The starting design is a 68-residue minibinder that sits against a probable NusA transcription termination protein from Thermoplasmata, possibly just one domain of it. Nothing here was measured: both the structures and the effects on binding are computational predictions.

Target: MREITLSDEEIRRIRVASDITKVDILDCIEADDRIVFVVRKGLIGFALGKNARNLEILRNLFKKNIWFVEFDENEENFIRNLFKPFEVKSVTIERVGNRNVAKVEVKQREKSRIIGKGGKNVQLMRALAKRHSSVDDIQIL

Starting design: DEDDIFVTVEADGKRIRFNATKIIKESGMTSTALIQLVLELVEKLPDEQKEVIELNNLEDLIALIKAV

Here is the predicted structure of the unmutated complex.
Amino acid sequence: MREITLSDEEIRRIRVASDITKVDILDCIEADDRIVFVVRKGLIGFALGKNARNLEILRNLFKKNIWFVEFDENEENFIRNLFKPFEVKSVTIERVGNRNVAKVEVKQREKSRIIGKGGKNVQLMRALAKRHSSVDDIQIL
Amino acid sequence: DEDDIFVTVEADGKRIRFNATKIIKESGMTSTALIQLVLELVEKLPDEQKEVIELNNLEDLIALIKAV
């Protein structure tokens, strides 16, 4: 899809996060009690800061859990980045009807944690995939 | 064919949609700086502006800056 809509609140959060981390922020979405920032490829270490200090600062400032996701122009790599820190055994992107579907194999004991309560985590992953790639859906195997 | 990312900035019912990939490439701006600039522009639009303003390149962005 590669279409992103931002309101003034999300843009304010992007500016604050960029000021604190000193890295360029490409996107911001909120899901549940979590704020997600998408950062350019190669910058996630700088975004986190030493001992994840920037994460703690932003968590305290926004009073929400903070998640950094690394953008990658390679769509399989971007899908893998959405699953960190969980290990991904394989990613296959397939055309199913009019939709591109990423089929992702994970450790079975981690599957429910990856999906999240009420499917909320996988829905966030799907939203990020649609905003930053051609992938329309994620199926966890 | 194009892997460009389009961003829409919305405030108070006014919207600017822009080709972020192309404008960043042409201008050298960071994503954060570009997004903030477009927010400032959308806030300056007349309240009766109902149609989405489209910025396909840096030239369009510069023209809008001059117009507001």

The binder's first strand pairs with the target's N-terminal stretch, with F6, T8 and E10 making backbone hydrogen bonds to target R2, I4 and L6. Binder D3 and R17 form salt bridges with target R2 and E3, respectively. On the binder's second helix, S31 and T32 hydrogen-bond to target D24, while I35 and L39 rest against target I11. This design is the first reference, and a design replaces the reference only by improving on it.

Q: Is F6Y/E10G/T30I likely to be harmful to binding?

A: Yes, likely very harmful. No reliable bound arrangement emerges. Binder F6 and E10 pair with the target strand, and loop residue T30 leans on target D24. Glycine may loosen the strand, and isoleucine puts a greasy group beside a charge, but their effects cannot be separated from the tyrosine's.

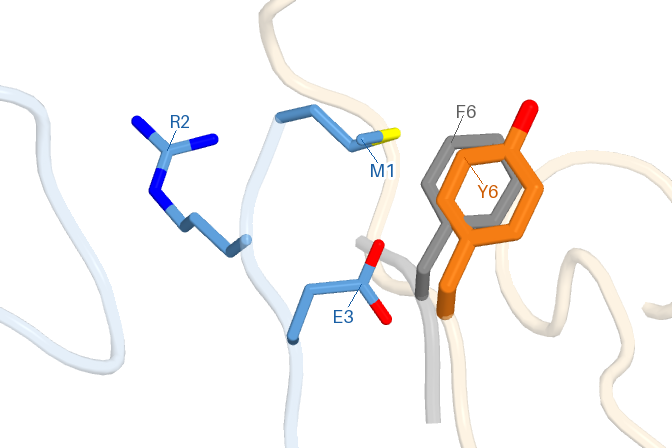
F6Y near target M1, R2 and E3, with the old side chain gray, the new one orange and target residues blue. Only one of the repeated predictions is pictured each time, with dashes for its possible hydrogen bonds; a bond that most other predictions lack is treated as absent in the text.

Q: Should I expect V7I to boost binding?

A: No, expect no change. Binder V7 touches target L6 from the pairing strand, and the longer isoleucine also reaches target I4. Both branched side chains seem to suit this hydrophobic spot, and the reference keeps valine.

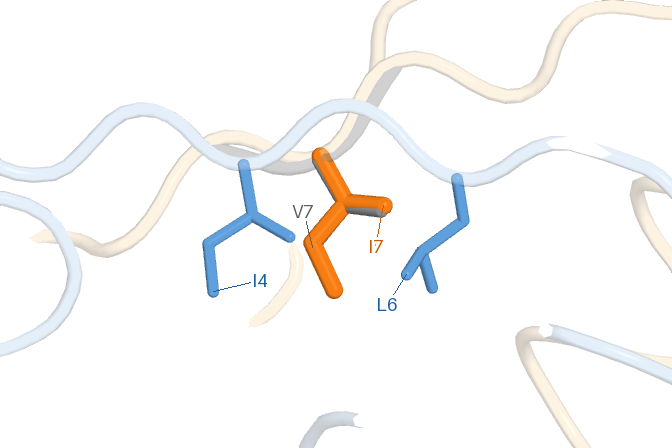
V7I beside target I4 and L6.

Q: Say we engineered T8S/I35E/L39M into the binder. Gain, loss, or no real change in binding?

A: A large predicted loss, with no dependable placement on the target. Binder T8 lies against target T5, I35 against target L6 and I11, and L39 against target I11. A glutamate in that hydrophobic patch is a plausible cause, though serine also gives up threonine's strand-favoring branch.

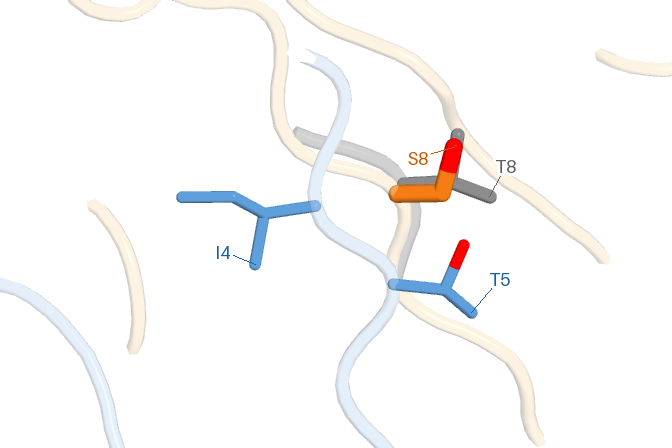
T8S laid onto the earlier design's pose, near target I4 and T5.

Q: Is R17N/I35R likely to be harmful to binding?

A: Yes, likely severely so, and the docking becomes uncertain. Asparagine on the binder's second strand cannot keep R17's salt bridge to target E3. Arginine at 35 again brings a charge to target L6 and I11. Either could be responsible.

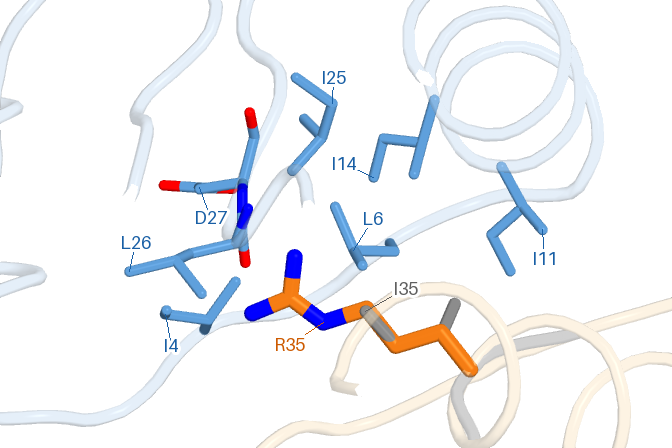
I35R laid onto the earlier design's pose, among target L6, I11, I14 and L26.

Q: Should I expect F6L/T8D to boost binding?

A: No, expect a steep decline. The model finds no convincing complex. Both binder positions hydrogen-bond to the target strand through their backbones. Aspartate is a poor strand former and may undermine that pairing, although leucine could contribute.

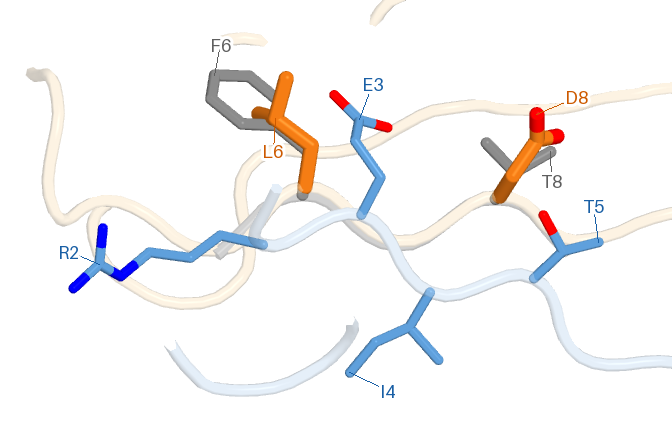
F6L/T8D laid onto the earlier design's pose, along target R2, E3, I4 and T5.

Q: Say we engineered D4G/E10D/L39A into the binder. Gain, loss, or no real change in binding?

A: No real change is predicted. Binder loop position 4 only grazes target R2 either way, D10 keeps the backbone bond to target L6, and alanine still reaches target I11. Binder D3 loses its salt bridge while I5 picks up target F71. The shorter side chains seem tolerable together, but are not carried forward.

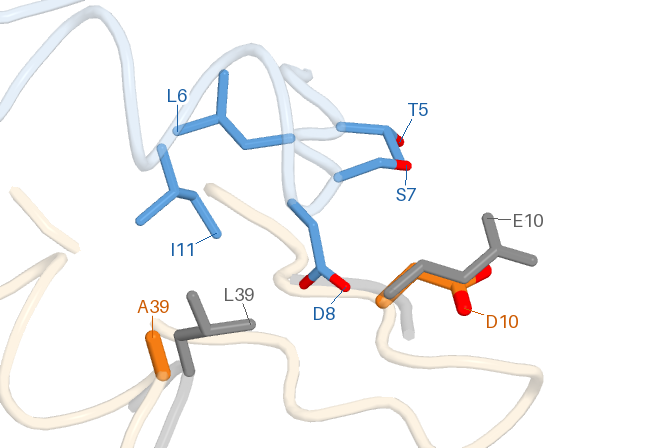
E10D and L39A near target T5, L6, D8 and I11.

Q: Is D3E/F6D/T32Y likely to be harmful to binding?

A: Yes, likely very harmful, leaving no trustworthy pose. Binder T32 nestles against target I14 and S18 and hydrogen-bonds to target D24 and I25, a niche probably too tight for tyrosine. Aspartate at 6 may also weaken the strand, while D3E keeps the charge facing target R2.

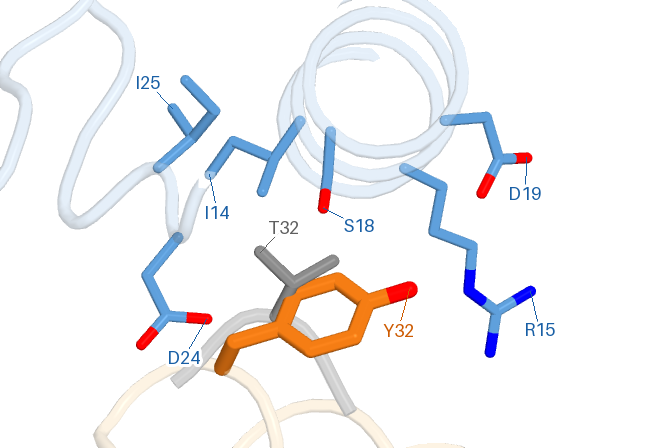
T32Y among target I14, S18, D24 and I25.

Q: Should I expect F6P to boost binding?

A: No, expect a sharp decline, with the binder no longer reliably placed. Binder F6 makes backbone hydrogen bonds with target R2 and I4. Proline lacks the amide hydrogen and restricts the backbone, so it probably breaks this pairing.

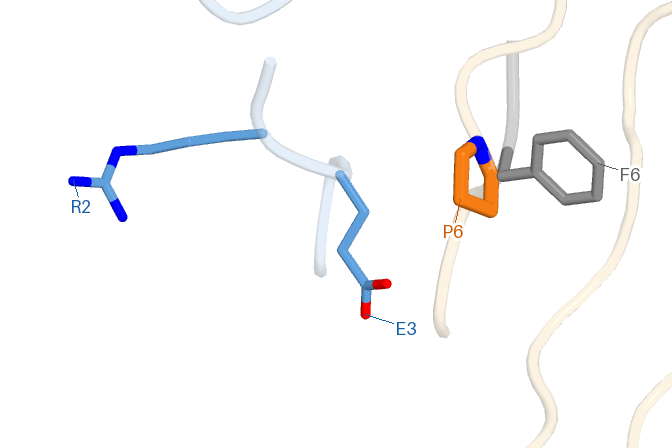
F6P beside target R2 and E3.

Q: Say we engineered D4H/S31Y into the binder. Gain, loss, or no real change in binding?

A: No real change is expected. Binder H4 gains a backbone bond with target R2. Y31, at the start of the second helix, trades serine's backbone bond to target D24 for one to the backbone of target L26, and lies against target I25 and L26. Binder I5 and T30 each lose a contact, so gains and losses may cancel. The reference stands.

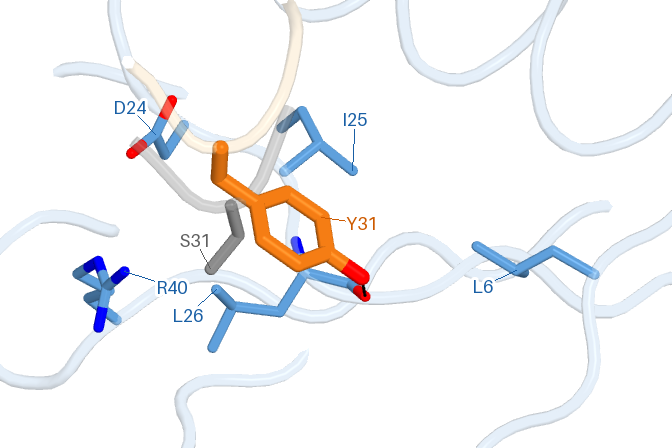
S31Y near target D24, I25 and L26.

Q: Is I5S/F6Q/T30H likely to be harmful to binding?

A: Yes, likely badly harmful, and no clear binding mode remains. Binder I5, just before the strand, lies against target R2 and I4. Shrinking it while replacing the neighboring aromatic ring may unsettle the pairing, but T30H also alters the residue facing target D24.

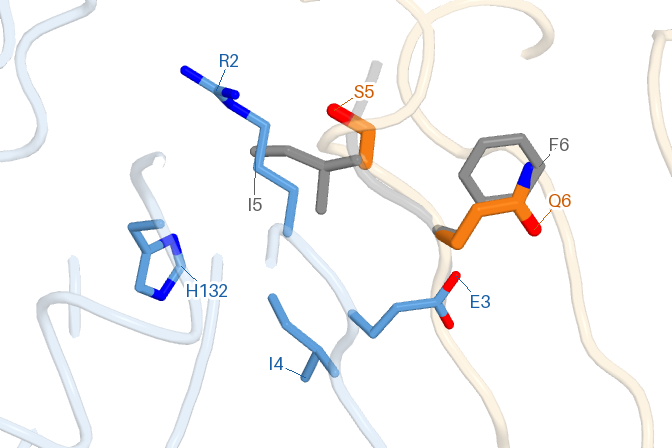
I5S and F6Q laid onto the earlier design's pose, near target R2, E3, I4 and H132.

Q: Should I expect I35L/Q36P to boost binding?

A: Yes, a boost is likely. Binder L35 keeps target L6 and I11 and adds I14. Q36 only brushed target I11 and R15, whereas proline sits against both. Binder T32 gives up target I14 but gains a hydrogen bond to target S18. The pair seems to fit the target helix more closely, and this design becomes the reference.

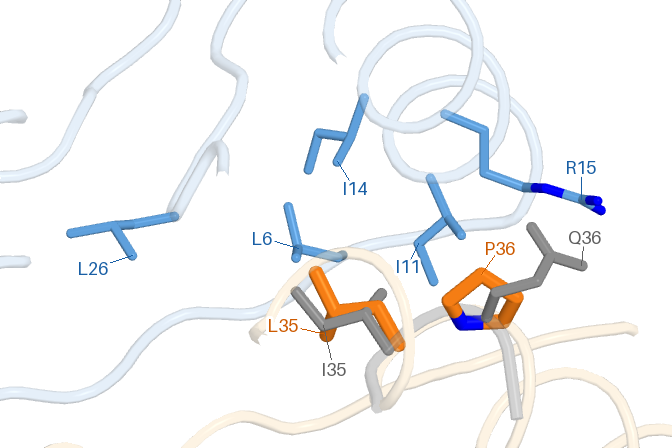
I35L and Q36P against target L6, I11, I14 and R15.

Q: Say we engineered D3N into the binder. Gain, loss, or no real change in binding?

A: A predicted gain. Asparagine in the binder's opening loop keeps the packing and backbone hydrogen bond with target R2 but gives up the salt bridge. The contacts do not explain the improvement, though that charge pair appears dispensable. D3N joins the reference.

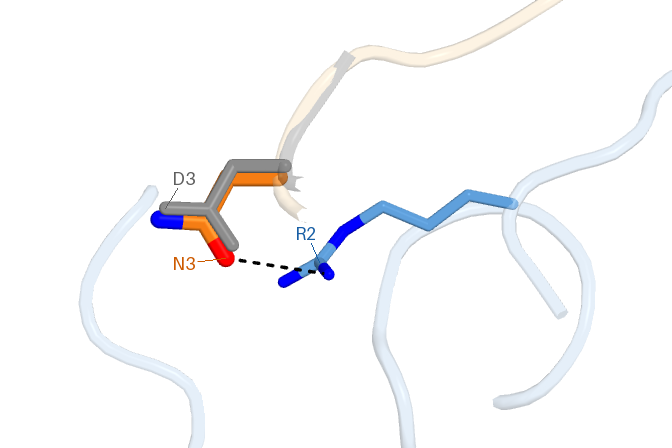
D3N beside target R2.

Q: Is F6L likely to be harmful to binding?

A: Yes, likely harmful. Leucine keeps the strand's backbone bonds and even touches target M1 and E3. However, binder E2 loses its hydrogen bond to target R2, and I5 loses target F71. Phenylalanine may help position the preceding loop.

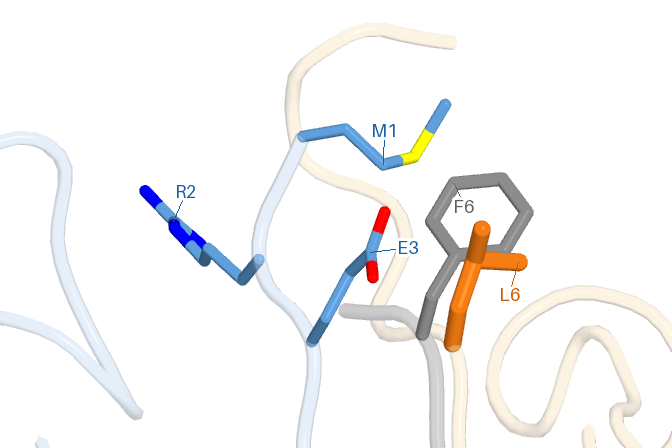
F6L near target M1, R2 and E3.

Q: Should I expect I5Q/T30S/L35I to boost binding?

A: No, expect a large decline. Binder Q5 exchanges packing on target I4 and F71 for hydrogen bonds to the backbones of target R2 and R131. S30 hardly reaches target D24, I35 loses target I14, and T32 no longer bonds to target S18. A looser helix contact is one possible explanation.

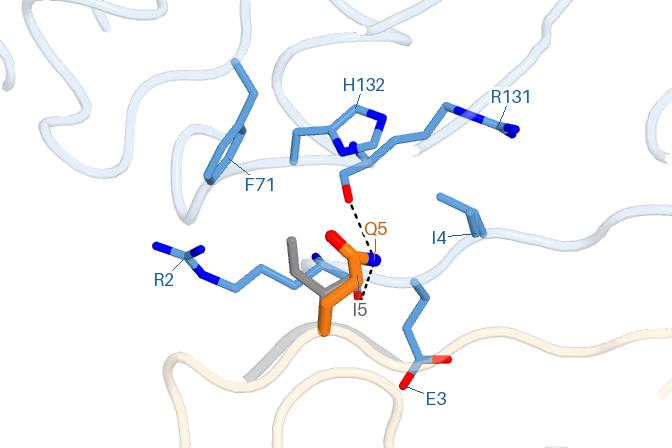
I5Q among target R2, I4, F71 and R131.

Q: Say we engineered I5E/F6R into the binder. Gain, loss, or no real change in binding?

A: A heavy predicted loss, without a credible complex. Glutamate puts a charge where binder I5 meets target I4 and F71, and arginine replaces the strand's phenylalanine near the positive target R2. Either change may disturb the start of the pairing.

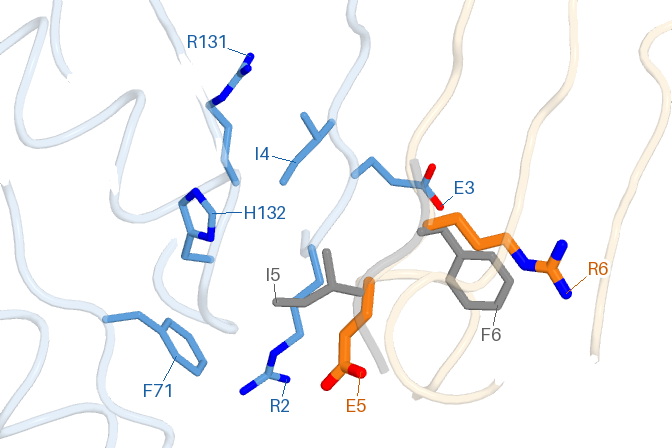
I5E/F6R laid onto the earlier design's pose, near target R2, E3, I4 and F71.

Q: Is E2Q/V9L/P36M likely to be harmful to binding?

A: Yes, likely harmful. Binder Q2 keeps its backbone bond to target R2, and L9 on the strand adds target L6 to its contact with I11. Yet M36 loses target I11, and binder N3 and T32 each lose a hydrogen bond. The bulkier side chains may shift the fit.

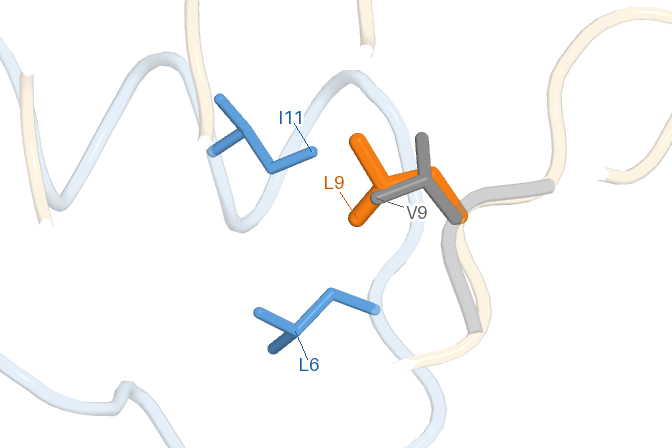
V9L beside target L6 and I11.

Q: Should I expect E2Q/T32D to boost binding?

A: No, expect a decline. Binder Q2 again retains its backbone bond. D32 loses threonine's side-chain hydrogen bonds to target S18, D24 and I25, and places a negative charge close to target D24. That mismatch is the likelier cause, though it is not tested alone.

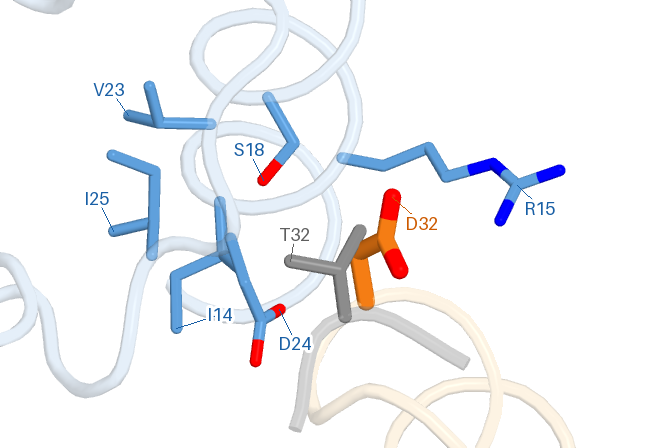
T32D near target S18, D24 and I25.

Q: Say we engineered V7L/E10Q into the binder. Gain, loss, or no real change in binding?

A: A large predicted loss. Locally, both strand positions look fine: binder L7 touches target I4, and Q10 adds a backbone bond to target D8. However, binder E2 and N3 let go of target R2. The new local contacts do not explain so large a drop.

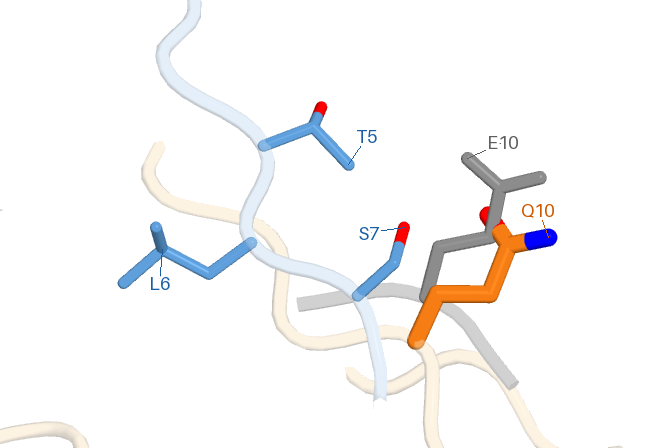
E10Q near target T5, L6 and S7.

Q: Is D1S/I5Q/T8I likely to be harmful to binding?

A: No, likely beneficial. Binder position 1 has no lasting target contact before or after. Q5 again trades hydrophobic packing for bonds to the backbones of target R2 and R131. I8 preserves the strand pairing and lies against target E3 as well as T5, perhaps helped by its strand-favoring branch. No mutation can be credited alone, especially as I5Q also appeared in a much poorer design. All three enter the reference.

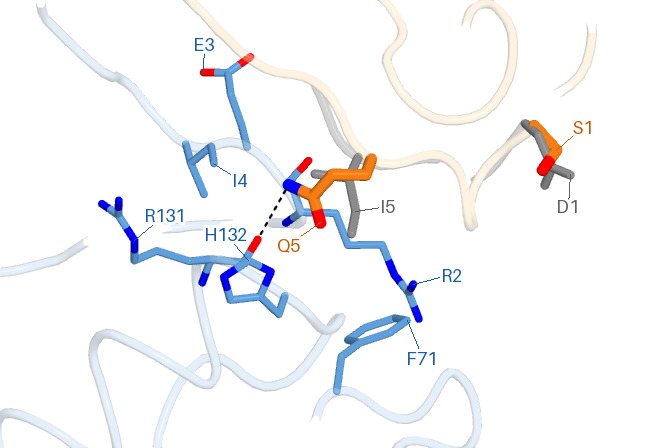
D1S and I5Q, with target R2, I4, F71 and R131.

The best design overall carries D1S/D3N/I5Q/T8I/I35L/Q36P. It is predicted to bind far better than the start, with a confidently modelled interface.

Final design: SENDQFVIVEADGKRIRFNATKIIKESGMTSTALLPLVLELVEKLPDEQKEVIELNNLEDLIALIKAV

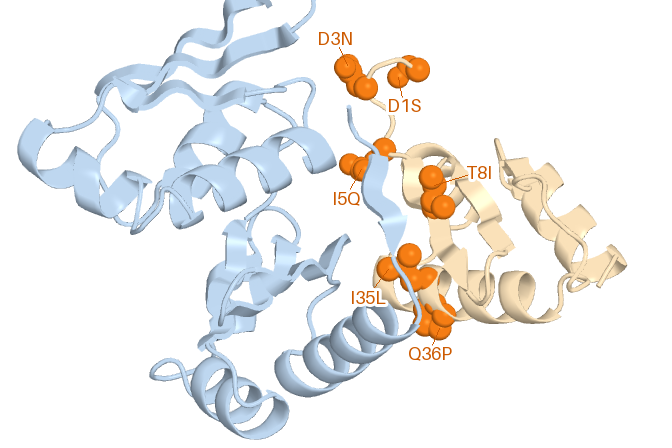
The final complex, with the target pale blue, the binder pale orange and side chains that differ from the start as orange spheres.

Q: What does this target want from a binder?

A: The predictions favor an intact strand, with binder positions 6, 8 and 10 pairing along target R2, I4 and L6. They prefer phenylalanine at 6, where leucine and proline each fare worse on their own, and branched threonine or isoleucine at 8. Valine or isoleucine suits 7. Ahead of the strand, asparagine beats aspartate at 3, and glutamine at 5 can reach the target backbone. R17 keeps its salt bridge to target E3, though its value is never isolated.

On the helix, the predictions favor hydrophobic cover for target L6, I11 and I14, best supplied here by binder L35 and P36 together, with V9 and L39 nearby. Position 32 appears to need a small hydrogen-bonding side chain such as threonine, close to target S18, D24 and I25.

The predictions argue against proline in the pairing strand and, less directly because other mutations came with them, against charges at 35 and bulk or negative charge at 32. Extra contacts alone do not reliably improve predicted binding.